Shaping a minibinder against an IucA/IucC-like protein

The target is a Tumebacillus protein with an aerobactin siderophore biosynthesis IucA/IucC-like C-terminal domain. Its site spans helices, strands and loops, and our binder is a 71-residue design built around two helices.

Target: MTTISVCDLLEGPHLRHHIESIARRLGTDDLAAAASLFQKRYCGKLLSSVLNPLTRLRVGILAPAEALDIVLEDDLPAEVVLHAPQTRMVNLHDAQEEDRLRSEVFRALFDDNLGRLSMRIASEIGVSLRVLWGNIGNYGCWLYEDVLLQDPDLQDRARRDFEALMACPGMDKTPPLACSCQKVFVEDAEPPRWARVRQTCCLAYKFEGRTPCYTCPRLSMAQRAELLPKPIPAP

Starting binder: MSKEDAEKELQELLQAALKLVQDVFQEIQPYEDDSEYQSEIYKQLNEALKKQFDRIKEFIRAVRKEQEEDN

Here is the predicted structure of the unmutated complex.
């Protein structure tokens, strides 16, 4: 168990060596795949930590890279630790304050954190920024579509937050987050239904022994139907 | 409770919730091959997560009520 600061990862000389260590642990020479896995795990933990309080509580956590450490297990992110993060609470009845809250939270999260890390990884390792931005968008879509929008107490607020998230512009030449996923009808699923499929591969298929998730664009429709989670029957 | 004490308590509650959030979503994501198992585990973990956030909501309400009663 090792802890690193995100700023040291961004600014220091050790990022490539760290990604090489991950690749060696996973038995691969593919640094782009190792980098994608690292970034995917980091963004999932960060997004869930910031977006859940935003939507569930109207509490904005400002999470620039300077506020964060990563706890590593086997060289991969196991936990993101925010040290005394700046928080914002807003009047729940003021739409302009809600818009400002989202803007502050998203700027810190994307411009001052995920965007910086993703660009550093892309430039240092050579993995496509579209792959890394797609990892962010897929997780954001999952969190809202599969978790937050399913809570009837949150639906209106979650919809507004999700629409704003999807409207976030991509970094440099990447597309907006709205372009990271599509909906595909999976006729052979039980029941037949629409499923989210990523526009870009996360490169996880390059690791031996990993099961692809149902969002993987490389799956056949039959494979996707077998992997797609079955909904819980209504009472 | 002072504003400084309320902010410290909010930070502690948030840190506990954030740890739970990260644990919940890590446990959910790896179970892609057993959709019925994932649905039941997801439901149980999501209920625990919602309960933790409800505790934070009640704390915020209590702090706001106390501040309305100040001079």
């Amino acid at each position: 168990m090792t802890t690193i600061s995100v700023c040291d990862l961004l600014e220091g000389p050790h990022l490539r060596h760290h990604i090489e260590s991950i690749a060696r642990r996973l038995g691969t020479d593919d640094l782009a795949a190792a980098a994608s896995l690292f970034q995917k795990r980091y963004c999932g933990k960060l997004l869930s930590s910031v977006l859940n309080p935003l939507t569930r509580l109207r509490v904005g956590i400002l999470a620039p890279a300077e506020a964060l450490d990563i706890v590593l297990e086997d060289d991969l992110p196991a936990e993101v630790v925010l040290h005394a993060p700046q928080t914002r609470m807003v009047n729940l009845h003021d739409a302009q304050e809600e818009d400002r809250l989202r803007s502050e939270v998203f700027r810190a999260l994307f411009d001052d954190n995920l965007g910086r890390l993703s660009m550093r990884i892309a430039s240092e390792i050579g993995v496509s920024l579209r792959v890394l931005w797609g990892n962010i968008g897929n997780y954001g879509c999952w969190l809202y579509e599969d978790v937050l929008l399913q809570d009837p107490d949150l639906q209106d607020r979650a919809r507004r937050d999700f629409e704003a998230l999807m409207a976030c512009p991509g970094m440099d030449k990447t597309p907006p987050l709205a372009c990271s996923c599509q909906k595909v009808f999976v006729e052979d699923a039980e029941p037949p239904r629409w499923a989210r499929v990523r526009q870009t591969c996360c490169l996880a298929y390059k690791f031996e022994g990993r099961t692809p998730c149902y969002t993987c664009p490389r799956l056949s429709m039959a494979q996707r139907a077998e992997l797609l989670p079955k909904p819980i029957p209504a009472p | 409770m002072s504003k400084e004490d309320a902010e410290k308590e909010l930070q502690e509650l948030l840190q506990a919730a954030l740890k739970l959030v990260q644990d919940v979503f890590q446990e959910i994501q790896p179970y892609e091959d057993d959709s019925e198992y994932q649905s039941e585990i997801y439901k149980q973990l999501n209920e625990a997560l919602k309960k933790q956030f409800d505790r934070i909501k009640e704390f915020i309400r209590a702090v706001r009520k106390e501040q309305e009663e100040d001079n």

Every structure and outcome here is computed, with no assay behind it. Each candidate is compared with the reference, the best design so far. Swapped positions belong to the binder; all other residues are the target's unless marked otherwise.

1. In the second helix, binder K50 forms a salt bridge with D151. Can you tell me whether K to D at position 50 improves affinity? Prediction: no, affinity drops sharply. No reliable pose emerges, probably because the new negative charge repels D151.

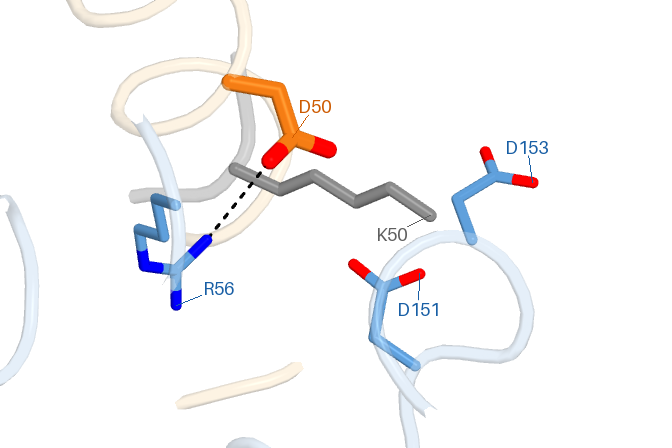
K to D at position 50 near R56, D151 and D153, with the old side chain gray, the new one orange and target residues blue. Here and below, any dashes link polar atoms that lie close in one sampled model; the text goes by what most predictions agree on, which may be fewer bonds.

2. Binder E32, in the connecting loop, grazes C213. Does E to F at position 32 strengthen the hold on the target? Prediction: no, binding gets weaker. The ring also just grazes C213, and binder S39 loses I232. These contacts offer no clear explanation.

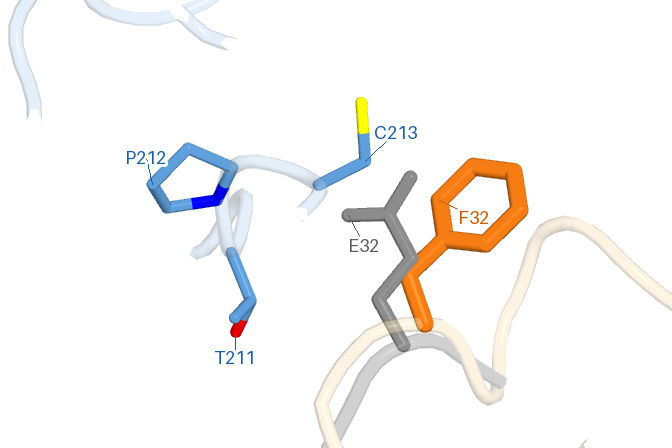
E to F at position 32, with T211, P212 and C213.

3. Binder Y42, in the second helix, rests against V147. Could Y to D at position 42 weaken the interaction? Prediction: yes, it likely does. The aspartate keeps no steady contact and the binder shifts. A negative charge may be unwelcome near D146.

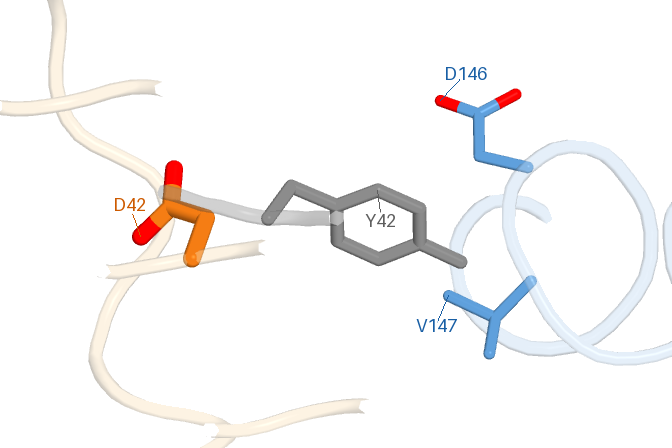
Y to D at position 42, with D146 and V147.

4. Binder F25, in the first helix, packs against S48, W142, L143 and V147. Does F to M at position 25 weaken or strengthen the association? Prediction: it strengthens it. Methionine meets S48, Y139 and W142, while binder Q29 gains R41 and binder S39 loses I232. A flexible hydrophobic chain may fit here better than a rigid ring. This candidate becomes the reference.

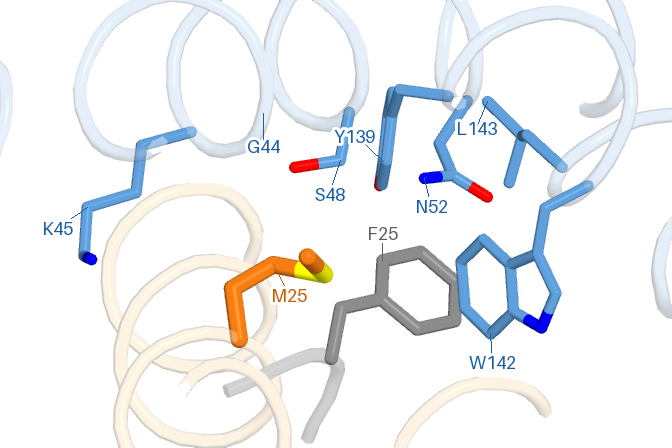
F to M at position 25, with S48, Y139, W142 and L143.

5. Binder E36, early in the second helix, brushes K230. Would you say E to D at position 36 improves affinity? Prediction: no, affinity is steady. The shorter acid has no lasting contact, but there was apparently little to lose. The reference stays.

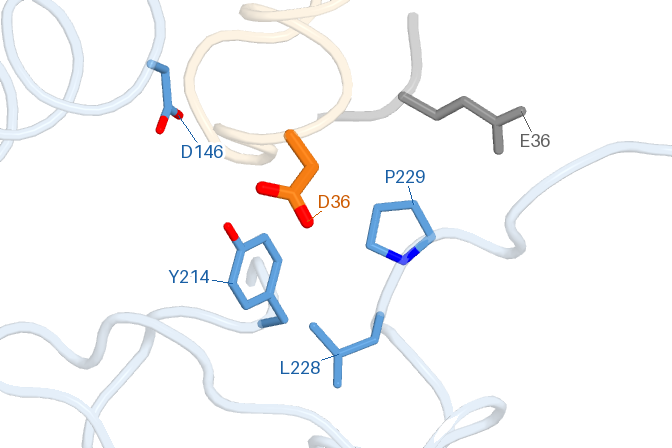
E to D at position 36 near Y214 and P229, with the old binder laid onto the new pose.

6. Binder L14 touches P53; L18 touches S49, P53 and I61; E32 now pairs with K40 and R210; and I56 touches L57. Do L to V at position 14, L to M at 18, E to Y at 32 and I to E at 56 strengthen the hold? Prediction: no, binding gets much weaker, with no dependable pose. Disturbed packing, lost salt bridges or a charge beside L57 could each contribute; we cannot separate them.

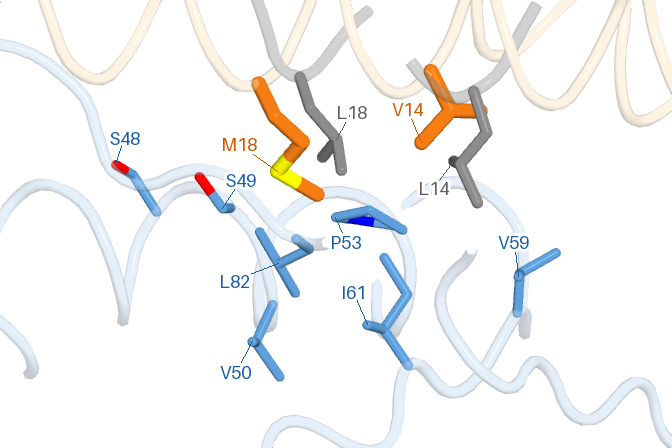
L to M at position 18 and L to V at 14 near S49, P53 and I61, with the candidate laid onto the earlier design's pose.

7. Binder Q22, in the first helix, lies against K45, E79 and V80, hydrogen bonding to S49 and the V80 backbone. Could Q to N at position 22 weaken the interaction? Prediction: unlikely; it should strengthen it. Asparagine keeps both bonds and the E79 contact. Binder M25 gains K45, and binder Q29 bonds to Y139 and the K40 backbone, so the shorter amide may let the helix settle closer. This becomes the reference.

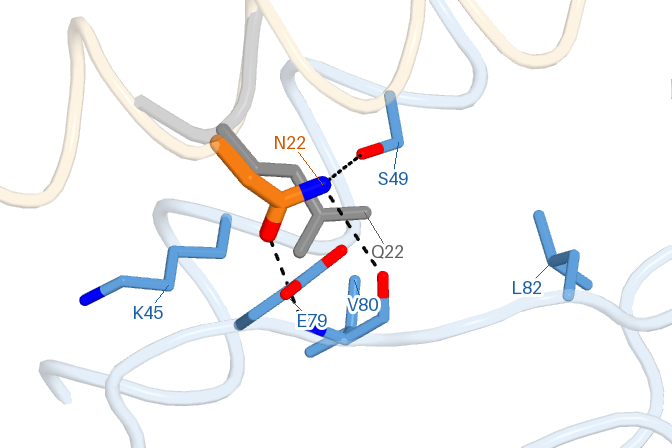
Q to N at position 22, with K45, S49, E79 and V80.

8. Binder F53, in the second helix, nestles against N52, P53, R56 and L57. Does F to L at position 53 weaken or strengthen the association? Prediction: it weakens it greatly, leaving no trustworthy pose. Leucine is hydrophobic too, but probably cannot cover this patch as a broad ring does.

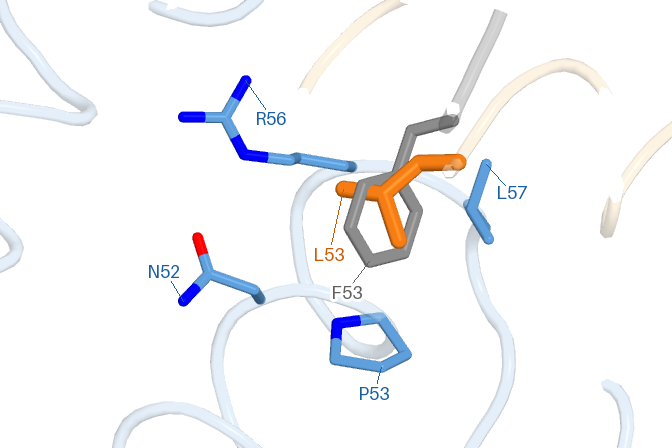
F to L at position 53, with N52, P53, R56 and L57.

9. Binder R64, late in the second helix, contacts N91. Can you tell me whether R to F at position 64 improves affinity? Prediction: no, affinity holds steady. The ring lies against M89 instead, seemingly an even trade, and the reference stays.

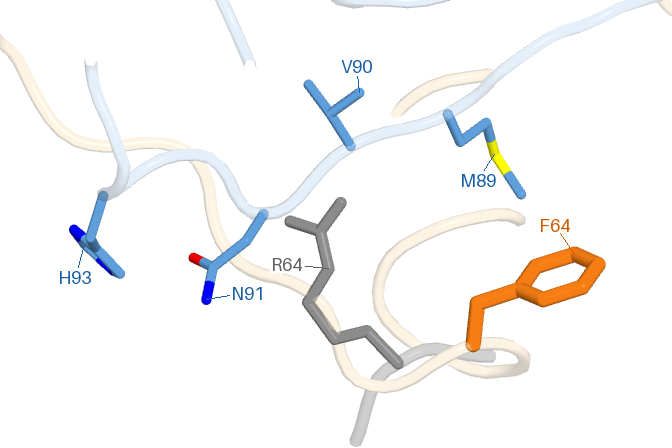
R to F at position 64, with M89 and N91.

10. Binder K19 forms a salt bridge with E79, S39 skims P229, L49 skims N52 and R56, and F53 covers N52, P53, R56 and L57. Do K to R at position 19, S to V at 39, L to Q at 49 and F to N at 53 strengthen the hold? Prediction: no, binding gets far weaker, and no convincing pose forms. Candidate 8 makes the lost ring a suspect, though any of these swaps may contribute.

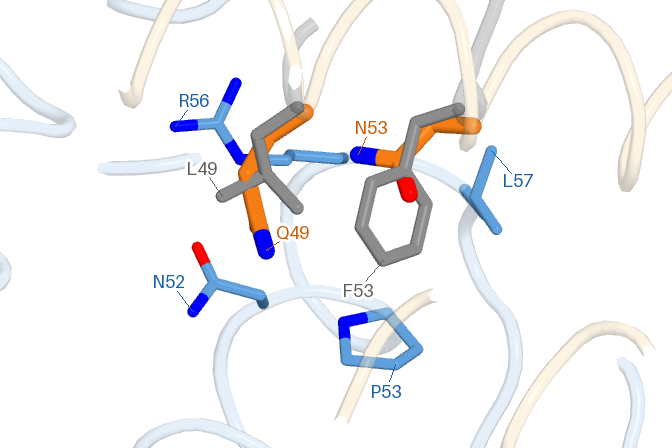
F to N at position 53 and L to Q at 49, with N52, P53, R56 and L57.

11. Binder L49, in the second helix, only brushes N52 and R56. Could L to R at position 49 weaken the interaction? Prediction: yes, likely by a lot, with no reliable pose. Such light contacts hardly explain this; arginine may repel R56, or leucine may support the binder's own fold.

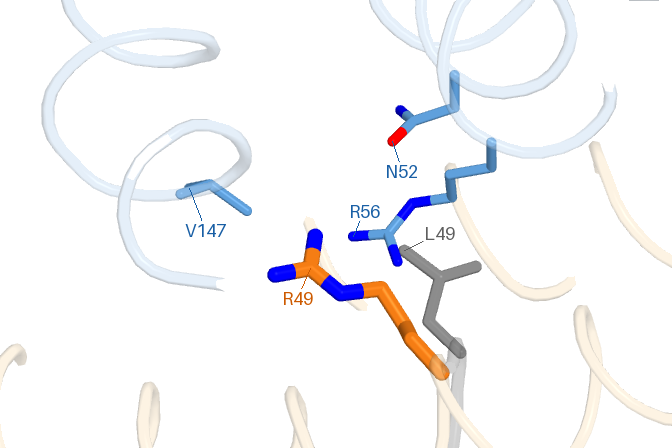
L to R at position 49, with N52, R56 and V147.

12. Binder K50 still pairs with D151. Does K to H at position 50 weaken or strengthen the association? Prediction: it does neither, so the reference stays. Histidine merely grazes R56 and D151. The salt bridge therefore looks dispensable, which points to repulsion as the trouble in candidate 1.

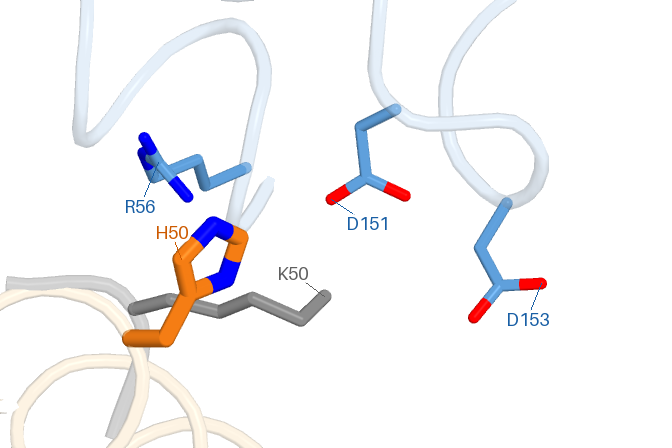
K to H at position 50, with R56, D151 and D153.

13. Binder I60, in the second helix, packs against M89. Would you say I to E at position 60 improves affinity? Prediction: no, affinity falls steeply. The binder adopts a different pose, with glutamate hardly reaching M89. A charge probably suits this hydrophobic contact poorly.

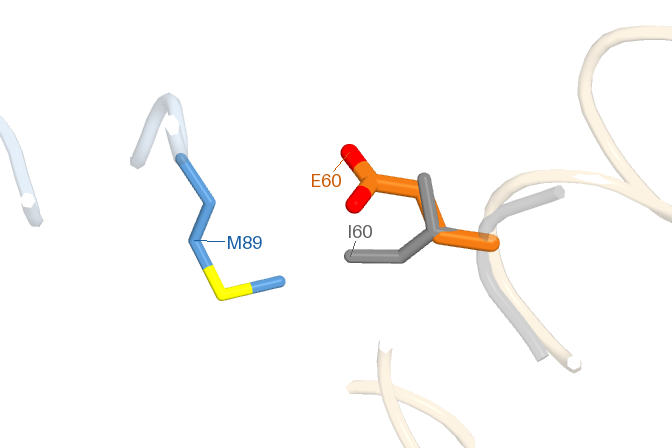
I to E at position 60 near M89, with the old binder laid onto the new pose.

14. Binder Y42 now leans on both W142 and V147. Does Y to K at position 42 strengthen the hold? Prediction: no, binding stays roughly where it was, and we keep the reference. Lysine just brushes W142. Binder E40 gains I232 and binder N46 gains V147, while binder Q11 loses its bond to the P85 backbone. The ring seems replaceable, so aspartate's charge or shortness may explain candidate 3.

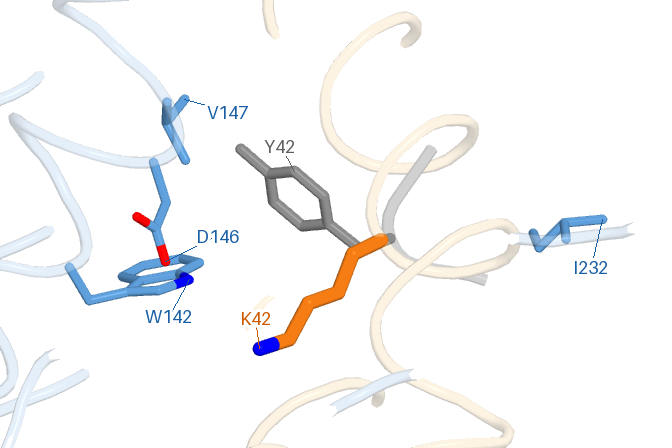
Y to K at position 42, with W142, D146 and V147.

15. Binder K43, in the second helix, has no steady partner in the reference. Could K to F at position 43 weaken the interaction? Prediction: unlikely; it should stay similar. The ring finds no partner either, and the binder's Q11 again loses its P85 bond at no evident cost. The reference stays.

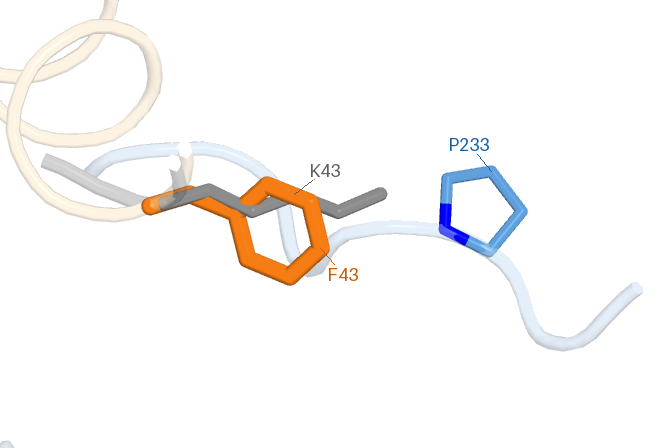
K to F at position 43, with P233.

16. Binder E32 packs and pairs with K40 and hydrogen bonds to Y139, Y37 has no steady contact, S39 skims P229, and R64 touches N91. Do E to D at position 32, Y to R at 37, S to A at 39 and R to F at 64 weaken or strengthen the association? Prediction: they strengthen it. Binder D32 keeps the salt bridge and hydrogen bond, R37 and A39 make no lasting contact, and F64 meets M89. The swap at 64 made no clear difference alone, and no single swap can take the credit. All four enter the reference.

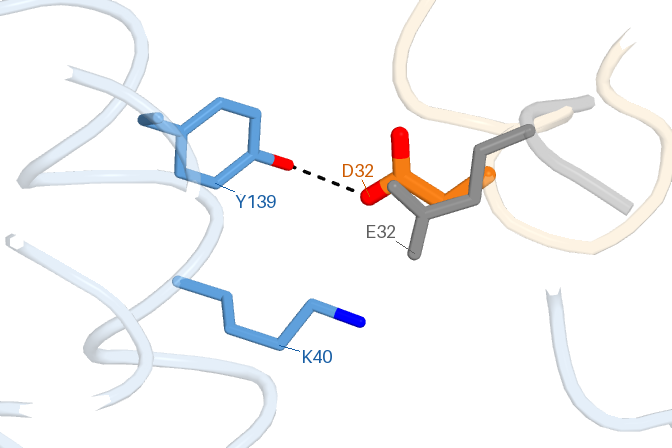
E to D at position 32, with K40 and Y139.

17. Binder D33, in the loop, pairs with R210 and hydrogen bonds to T211; E36 now packs and pairs with K230; and E68 and N71, in the tail, graze H93. Can you tell me whether D to S at position 33, E to L at 36, E to M at 68 and N to R at 71 improve affinity? Prediction: no, affinity drops sharply. In a different pose, binder S33 meets Q150, L36 skims D146, V147 and I232, and both tail residues lose contact. The lost salt bridges are a plausible cause, though neither is tested alone.

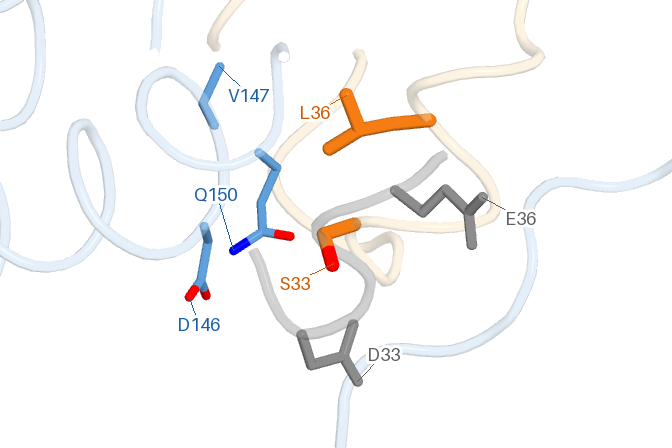
D to S at position 33 and E to L at 36 near D146, V147 and Q150, with the old binder laid onto the new pose.

The best design is candidate 16, which also carries the swaps at 22 and 25. It is predicted to bind far better than the start, with a confidently modelled interface.

Final binder: MSKEDAEKELQELLQAALKLVNDVMQEIQPYDDDSERQAEIYKQLNEALKKQFDRIKEFIRAVFKEQEEDN

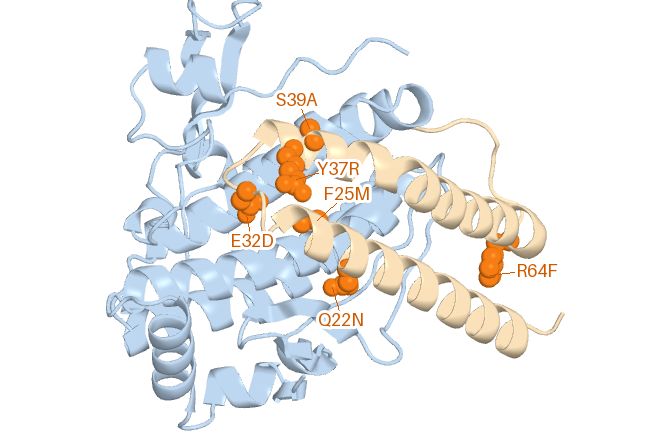
The final complex, with the target pale blue, the binder pale orange and side chains that differ from the start as orange spheres.

So what does this target want? On the binder's first helix, the predictions favor a short amide at 22, bonding to S49 and the V80 backbone, and a flexible hydrophobic chain at 25, against Y139 and W142. On the second, they favor an aromatic ring at 53, leucine at 49 and a hydrophobic residue at 60, facing M89. Acids at 32 and 33, facing K40 and R210, and hydrophobic residues at 18 and 56 also look useful, though that evidence comes largely from combined swaps.

Binder positions 43 and 64 appear tolerant, and 42 and 50 accept some substitutes. The predictions warn against acids at 42, 50 and 60, arginine at 49, a bulky ring at 32 and a smaller side chain at 53.